The starting design is a 115-residue nanobody modelled against a gliding motility-associated C-terminal domain-containing protein from Flavobacteriaceae.

Target: DNDGIPDYLDTDETVTIYNEFTPNGDGDNDTFYIEFIERYPNNNLEIYNRWGNLIYSKKGYDNTFKGVSNGRLNIDENSKLPVGTYFYVLDLGESGKEPLKGWLYINR

Starting nanobody: QVQLQESGGGLVQAGGSLRLSCAVSGIISSILFLYWYRQAPGKQRELVAIIFVDGGTDYADSAKGRFTISRDNTKNTVYLQMDNLKPEDTAVYYCNAKTSSAQYWGQGTQVTVSS

A model of the two together, with the target as the first chain:
Amino acid sequence: DNDGIPDYLDTDETVTIYNEFTPNGDGDNDTFYIEFIERYPNNNLEIYNRWGNLIYSKKGYDNTFKGVSNGRLNIDENSKLPVGTYFYVLDLGESGKEPLKGWLYINR
Amino acid sequence: QVQLQESGGGLVQAGGSLRLSCAVSGIISSILFLYWYRQAPGKQRELVAIIFVDGGTDYADSAKGRFTISRDNTKNTVYLQMDNLKPEDTAVYYCNAKTSSAQYWGQGTQVTVSS
Repeated sequence: DNDGIPDYLDTDETVTIYNEFTPNGDGDNDTFYIEFIERYPNNNLEIYNRWGNLIYSKKGYDNTFKGVSNGRLNIDENSKLPVGTYFYVLDLGESGKEPLKGWLYINR
Repeated sequence: QVQLQESGGGLVQAGGSLRLSCAVSGIISSILFLYWYRQAPGKQRELVAIIFVDGGTDYADSAKGRFTISRDNTKNTVYLQMDNLKPEDTAVYYCNAKTSSAQYWGQGTQVTVSS
């Protein structure tokens, strides 16, 4: 289904995760947008590349990921991530609830 | 701790099909990614296919359209269905599991595709 809303749905949907974005600096869809994430100030977001390496991590994610790695991989610390498929793990910080998980597509 | 055991390799004619299995045991709930890799003699080990814990999949270009990764959670088994096999697909195929902090490898299964 290609209606502009991602097909991914969690079993306990309390945020809306837009799993594709275009961090090209044009002001449109430049960040990984998670609607209602501000309701979960103790959240933790992790993003992995296809090889399973952590390329981004932020406690208290606030819709600021622009496709630039902050992980321990030794690339230039502000290096733009390639176009492709990535994977997220989002813990909303709620006791007893499993983290939200899915894929994330970075396009430019 | 996670243990991985591959099976299903063998000799197959070009154009044929083969299904590899990877039995997964141990602390399975910690696994985020399961992969198939392959390594031909004298070459670097290369990615073939990925399955993420949520069921999402991805493939190396060489595998797209011919290979399918899948998972049966009731059997804790990951499969690689390989169709339209070519002599270039000859390699040892390895199952690999990654958690947030560690990775684990099986011992591999040989696939040989005759012309």

Residues are numbered sequentially along each chain, not by an antibody scheme. All structures and binding effects here are computer predictions, not laboratory measurements.

The nanobody sits across a target loop and its neighbouring strands. In CDR1, L32 rests on target Y48, F33 on target Y48, G52 and F87, and Y35 hydrogen-bonds to the loop backbone at R50, W51 and G52. Target R50 also meets framework residue L47 and CDR2 residues I50, D58 and Y59. Elsewhere in CDR2, F52, V53 and D54 cover target F87, K101 and G102. From CDR3, K98 hydrogen-bonds to the backbone of target W51.

Each step makes substitutions in the baseline, the best nanobody so far, and is compared with it.

## Step 1: V53I

V53I is predicted to bind more weakly. The valine lies against target K101, while the isoleucine variant has no reliable pose. The contacts do not explain why one extra carbon matters here, and the starting design remains the baseline.

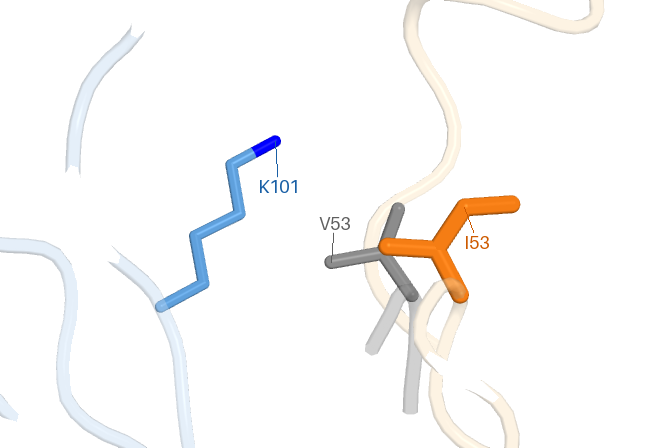
V53I beside target K101, with the old side chain gray, the new one orange and target residues blue. Each close-up shows one of several predicted models, with close polar atoms joined by dashes; only those that persist from model to model count as bonds in the text.

## Step 2: K98W

Predicted affinity falls with K98W. The lysine hydrogen-bonds to the backbone of target W51 and touches target G52, but with tryptophan the complex cannot be placed confidently. A rigid ring probably substitutes poorly for a flexible chain with a polar tip. K98 stays.

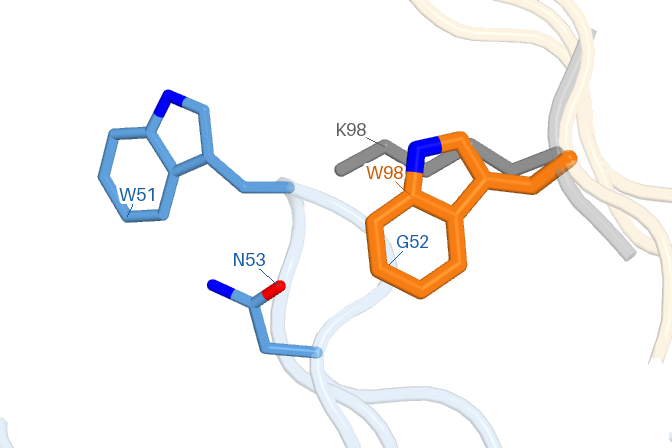
K98W laid onto the baseline pose, with target W51, G52 and N53.

## Step 3: L32V, I50Y, D54W

Together, L32V, I50Y and D54W are predicted to be harmful. The original residues touch target Y48, R50 and G102, respectively, and the variant lacks a dependable pose. One side chain shrinks while two become bulky aromatics, so the cause cannot be singled out. None is kept.

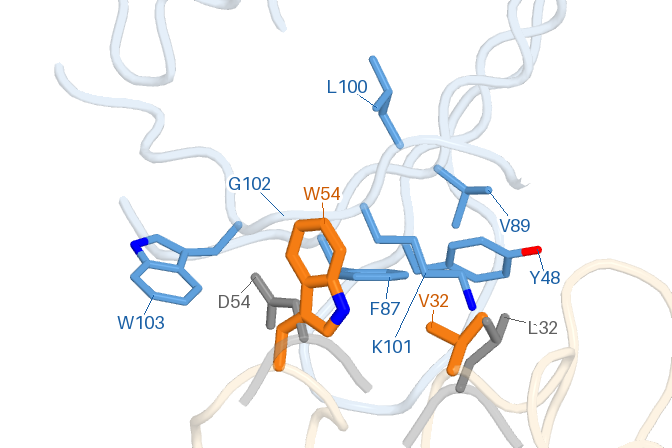
D54W and L32V near target Y48, F87, G102 and W103.

## Step 4: Y35E, F52W, V53D

The variant with Y35E, F52W and V53D is predicted to bind more weakly, and its position is uncertain. It removes the tyrosine bonded to the target loop, enlarges the ring on target F87 and puts an acid beside target K101. Any of these could be responsible, and all are discarded.

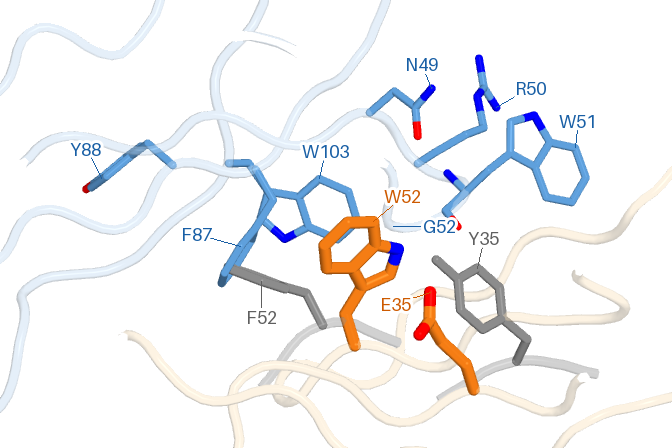
F52W and Y35E with target R50, W51, G52 and F87.

## Step 5: D58N

With D58N, predicted affinity rises. The aspartate's salt bridge to target R50 gives way to a hydrogen bond, and the asparagine lies against both R50 and target W51. The pose shifts: binder L32 gains target V89 and K101, and binder I50 gains W51. Binder Y35 loses its packing on W51 and its bonds to the target backbone at R50 and G52.

Asparagine is about the size of aspartate but is neutral and can donate hydrogen bonds. It may allow a better overall fit, worth more than the salt bridge. This becomes the baseline.

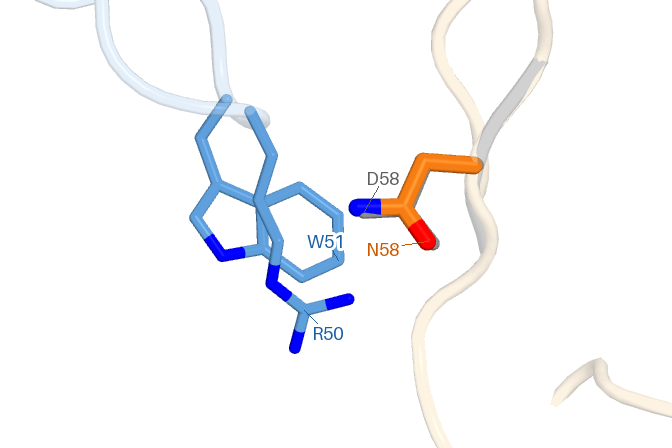
D58N with target R50 and W51, the old binder laid onto the new pose.

## Step 6: S100N

S100N, in CDR3, is predicted to be harmful. Serine and asparagine both only graze target E46 and Y48, so the contacts offer no explanation. The serine is retained.

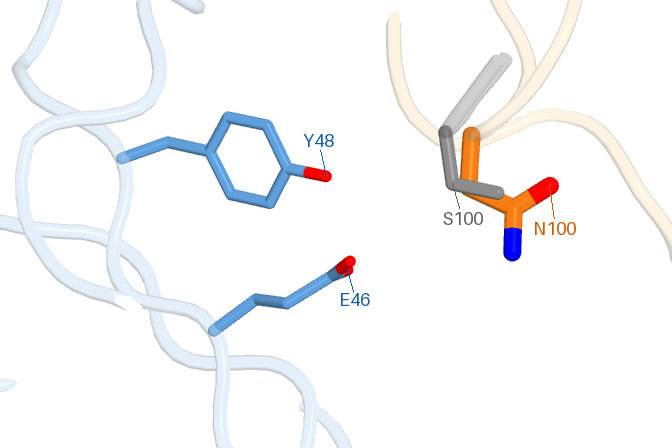
S100N beside target E46 and Y48.

## Step 7: F33Y, I50V, F52L

Predicted affinity falls sharply with F33Y, I50V and F52L, and no convincing pose emerges. In the baseline, F33 rests on target Y48, G52 and F87, I50 on target W51, and F52 on target R50, F87 and W103. Adding a hydroxyl to one and shrinking the others may spoil this largely nonpolar fit. The baseline stands.

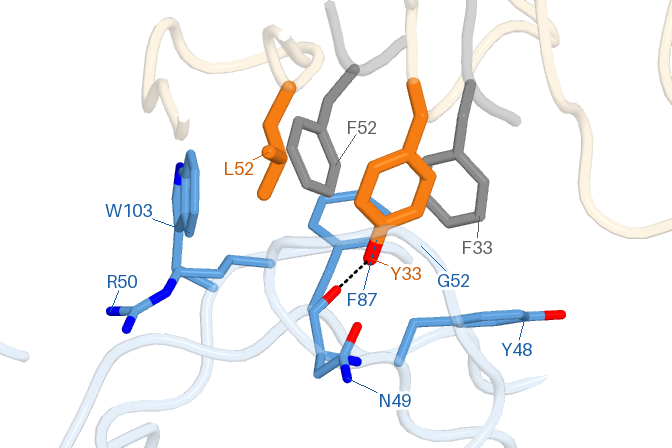
F33Y and F52L among target Y48, R50, G52, F87 and W103.

## Step 8: F33N

F33N alone is predicted to bind far more weakly, with no settled pose. A small polar amide presumably cannot fill the space that phenylalanine occupies beside target Y48, G52 and F87. Glycine has no side chain, so it leaves room for a flat ring to approach the backbone. F33 stays.

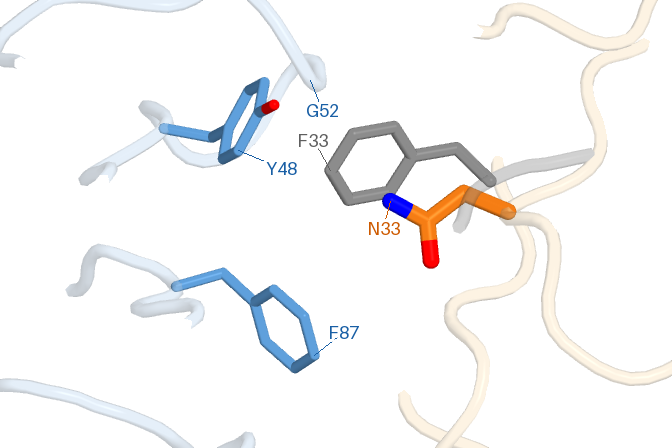
F33N laid onto the baseline pose, with target Y48, G52 and F87.

## Step 9: F33L, G56Y, Y59F

Combining F33L, G56Y and Y59F is predicted to be very harmful, and leaves the pose unresolved. Binder G56 and Y59 only brush target W103 and W51, respectively, making the loss of the well-packed F33 ring a natural suspect. Replacing a glycine could also strain CDR2, however. The set is dropped.

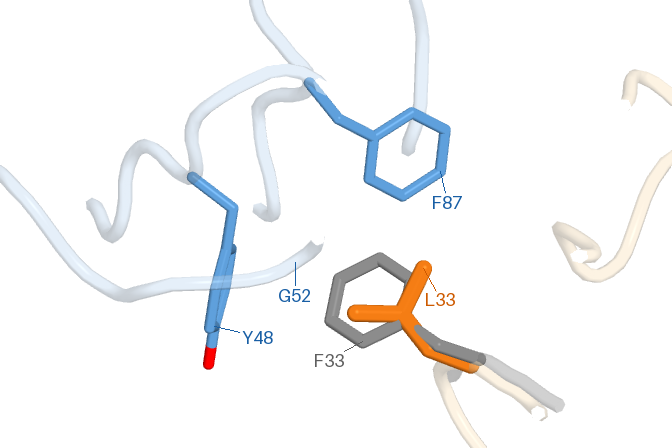
F33L laid onto the baseline pose, near target Y48, G52 and F87.

## Step 10: L32M

Predicted affinity falls steeply with L32M. Leucine fits against target Y48, V89 and K101, whereas the methionine variant finds no reliable placement. Both are hydrophobic, which suggests that leucine's branched shape matters. L32 is kept.

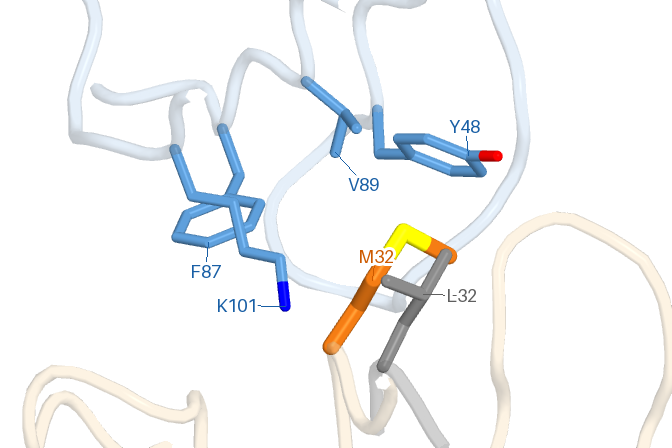
L32M among target Y48, F87, V89 and K101.

## Step 11: F33H

F33H is predicted to bind much more weakly, again without a trustworthy pose. Histidine offers target Y48, G52 and F87 a ring, but a smaller and more polar one. Taken with F33N, this suggests a need for a large nonpolar face. The baseline is unchanged.

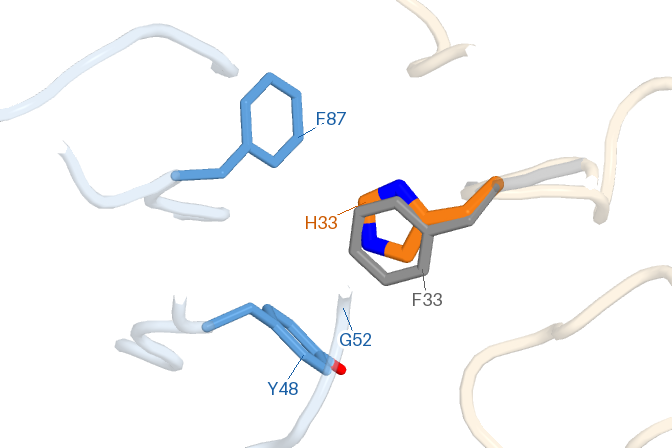
F33H laid onto the baseline pose, with target Y48, G52 and F87.

## Step 12: D54V

D54V is predicted to bind more tightly. In the current pose, the aspartate touches and hydrogen-bonds to target W103. Valine gives up that bond but packs against both W103 and target F87, while binder V53 loses its packing on F87. A nonpolar side chain probably suits these aromatic rings better than a charge that is costly to strip of water. D54V joins the baseline.

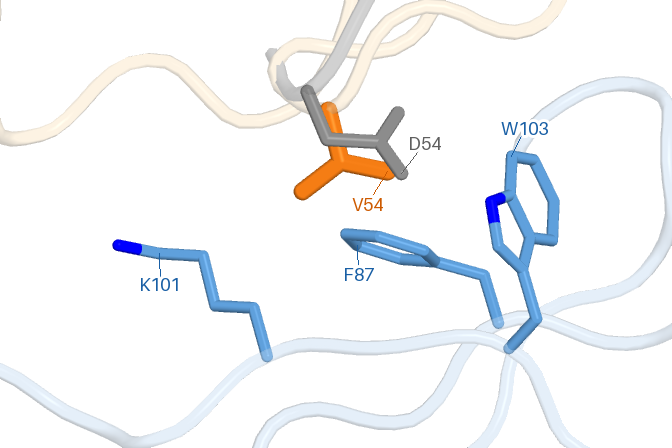
D54V with target F87, K101 and W103.

## Step 13: V53I

On this baseline, V53I is predicted to be harmless, with essentially no change. Either side chain only skims target F87 and K101. The contrast with step 1 shows that a substitution's effect can depend on the surrounding design. With nothing gained, valine stays.

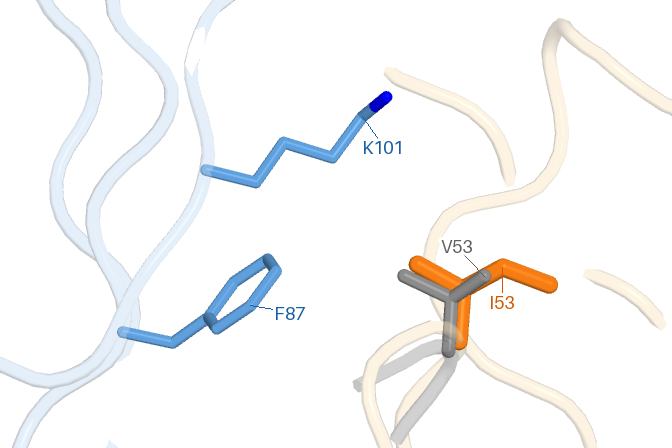
V53I near target F87 and K101.

## Step 14: L32V, K98L, S100M

L32V, K98L and S100M together are predicted to be strongly harmful. V32 keeps target Y48 and V89 but no longer reaches target K101. L98 touches Y48 but cannot make the lysine's hydrogen bond to the backbone of target G52. M100 spreads across target N44, E46, V89, D91 and P99.

Elsewhere, binder S29 gains target E98 and K101, and binder V54 gains K101. However, binder Y35 loses its bond to target W51, and binder F52 and V54 both leave target W103. The new contacts apparently cannot make up for those lost, so the variant is set aside.

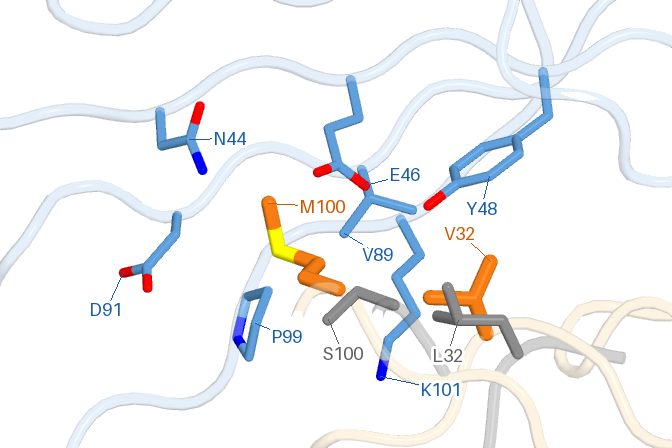
S100M and L32V with target N44, E46, Y48, V89, D91, P99 and K101.

## Step 15: F33V, Y35W, N58G

With F33V, Y35W and N58G, predicted affinity falls a long way and the pose becomes uncertain. The variant removes the F33 ring, the tyrosine bonded to the backbone of target W51, and the asparagine bonded to target R50. Each loss could matter, and none of the substitutions is carried forward.

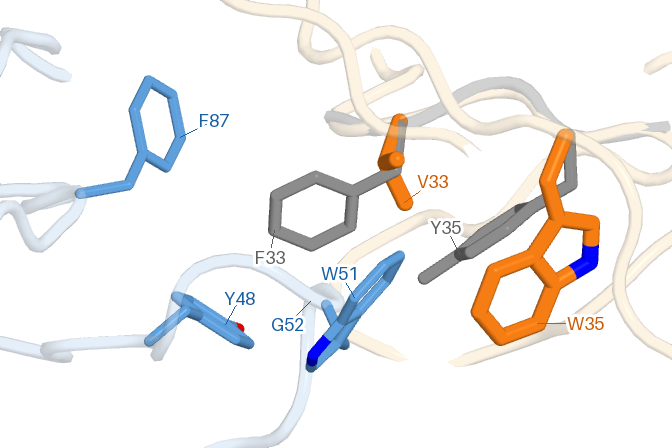
Y35W and F33V laid onto the baseline pose, with target Y48, W51, G52 and F87.

## Step 16: V53I, V54L, A102R

The combination of V53I, V54L and A102R is predicted to be helpful. Leucine keeps valine's contacts with target F87 and W103 and extends to target K101 and G102. Binder position 53 remains marginal, and binder position 102 makes no lasting target contact before or after. The longer reach of L54 is a plausible explanation, especially as V53I alone changed little, but V54L is not tested separately. All three enter the baseline.

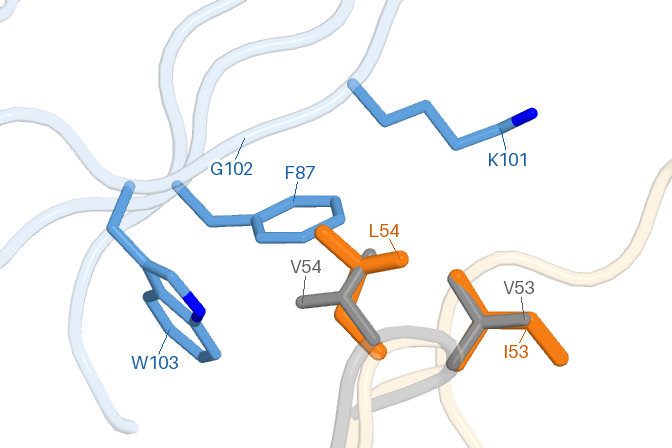
V54L and V53I with target F87, K101, G102 and W103.

## Step 17: Y59W

Y59W is predicted to bind far more weakly. Both rings make only glancing contact with target W51, but the baseline's hydrogen bond between binder S100 and target E46 disappears. The effect may be indirect, since the local contacts do not account for it. Y59 remains.

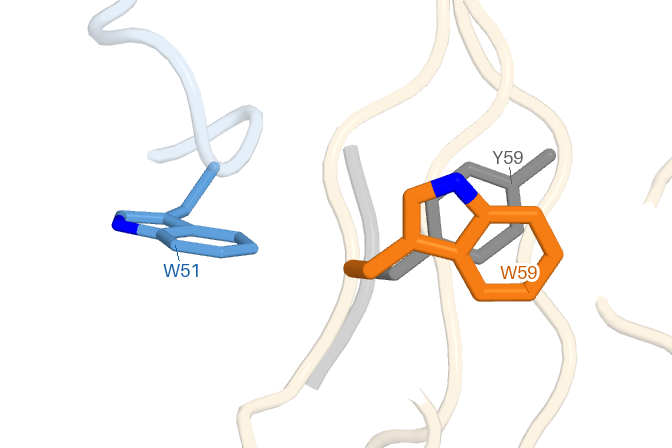
Y59W beside target W51.

## Step 18: F33P, G56E, N58T

Predicted affinity falls heavily with F33P, G56E and N58T, and no clear pose is found. Proline removes the aromatic ring and constrains the backbone, glutamate adds charge near target W103, and threonine may not reproduce asparagine's bonds to target R50. Their effects cannot be separated, and the baseline holds.

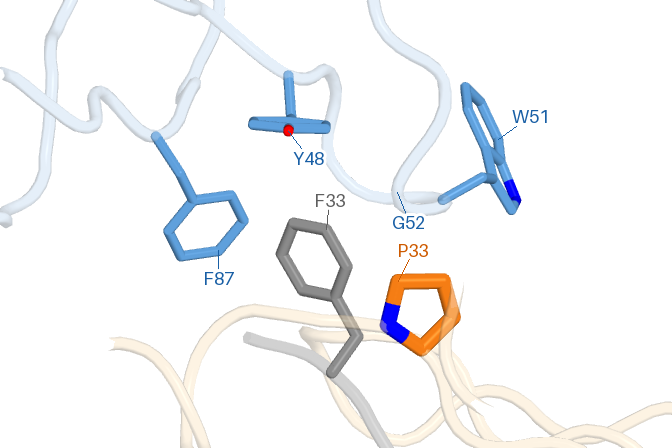
F33P with target Y48, W51, G52 and F87.

## Step 19: F33Y, I50V, K98R

F33Y, I50V and K98R are predicted to be very harmful together, with no dependable pose. They alter the ring on target Y48, G52 and F87, the packing on target W51, and the lysine bonded to the G52 backbone. As in step 7, F33Y comes with I50V, so neither can be blamed alone. None is adopted.

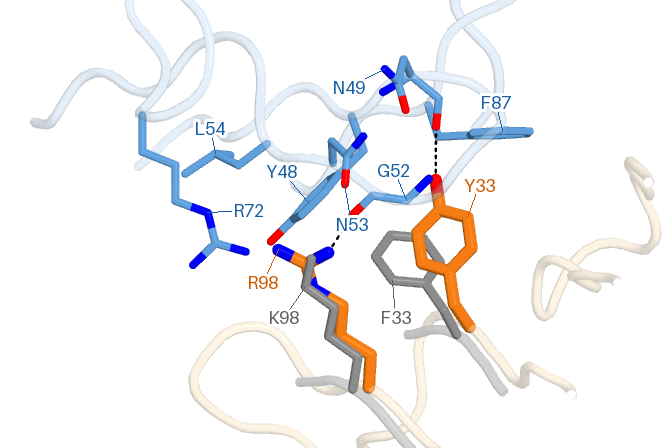
F33Y and K98R near target Y48, G52, N53 and F87.

## The design and its target

The best design comes from step 16 and carries V53I, D54L, D58N and A102R relative to the start. It is predicted to bind far more tightly than the starting nanobody, though its modelled interface is only moderately confident.

Final nanobody: QVQLQESGGGLVQAGGSLRLSCAVSGIISSILFLYWYRQAPGKQRELVAIIFILGGTNYADSAKGRFTISRDNTKNTVYLQMDNLKPEDTAVYYCNAKTSSRQYWGQGTQVTVSS

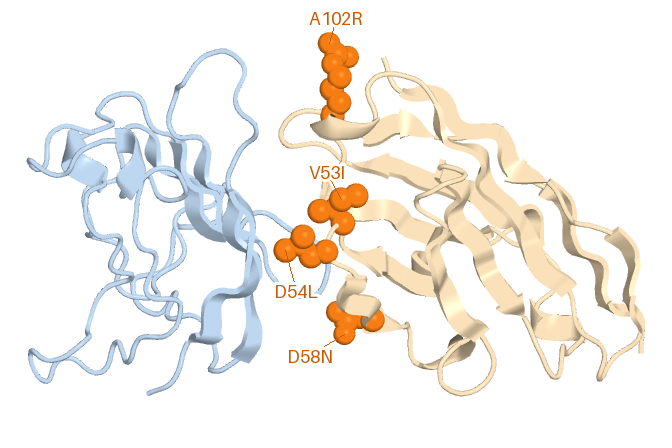
The whole final complex, with the target pale blue, the binder pale orange and side chains that differ from the start as orange spheres.

The predictions favor nonpolar coverage of target Y48, F87, V89 and W103. On the binder, that means leucine at 32, phenylalanine at 33 and 52, and an aliphatic residue such as leucine at 54. Target W51 is covered by binder L47 and I50.

Along the target loop, they favor well-placed hydrogen bonds: neutral N58 to target R50, with Y35 and K98 reaching the backbone of target W51 and G52. At the edge, the small binder residue S100 bonds to target E46. Support for binder Y35, L47, I50 and F52 rests mainly on their contacts, since none is varied alone, and I53 and R102 have no demonstrated benefit of their own.

The predictions argue against smaller polar residues at binder position 33, methionine at 32, aspartate at 54 or 58, tryptophan at 59 or 98, and asparagine at 100. They also caution against gaining contacts at the rim while giving up the hydrogen bonds to the target loop and the packing on target W103.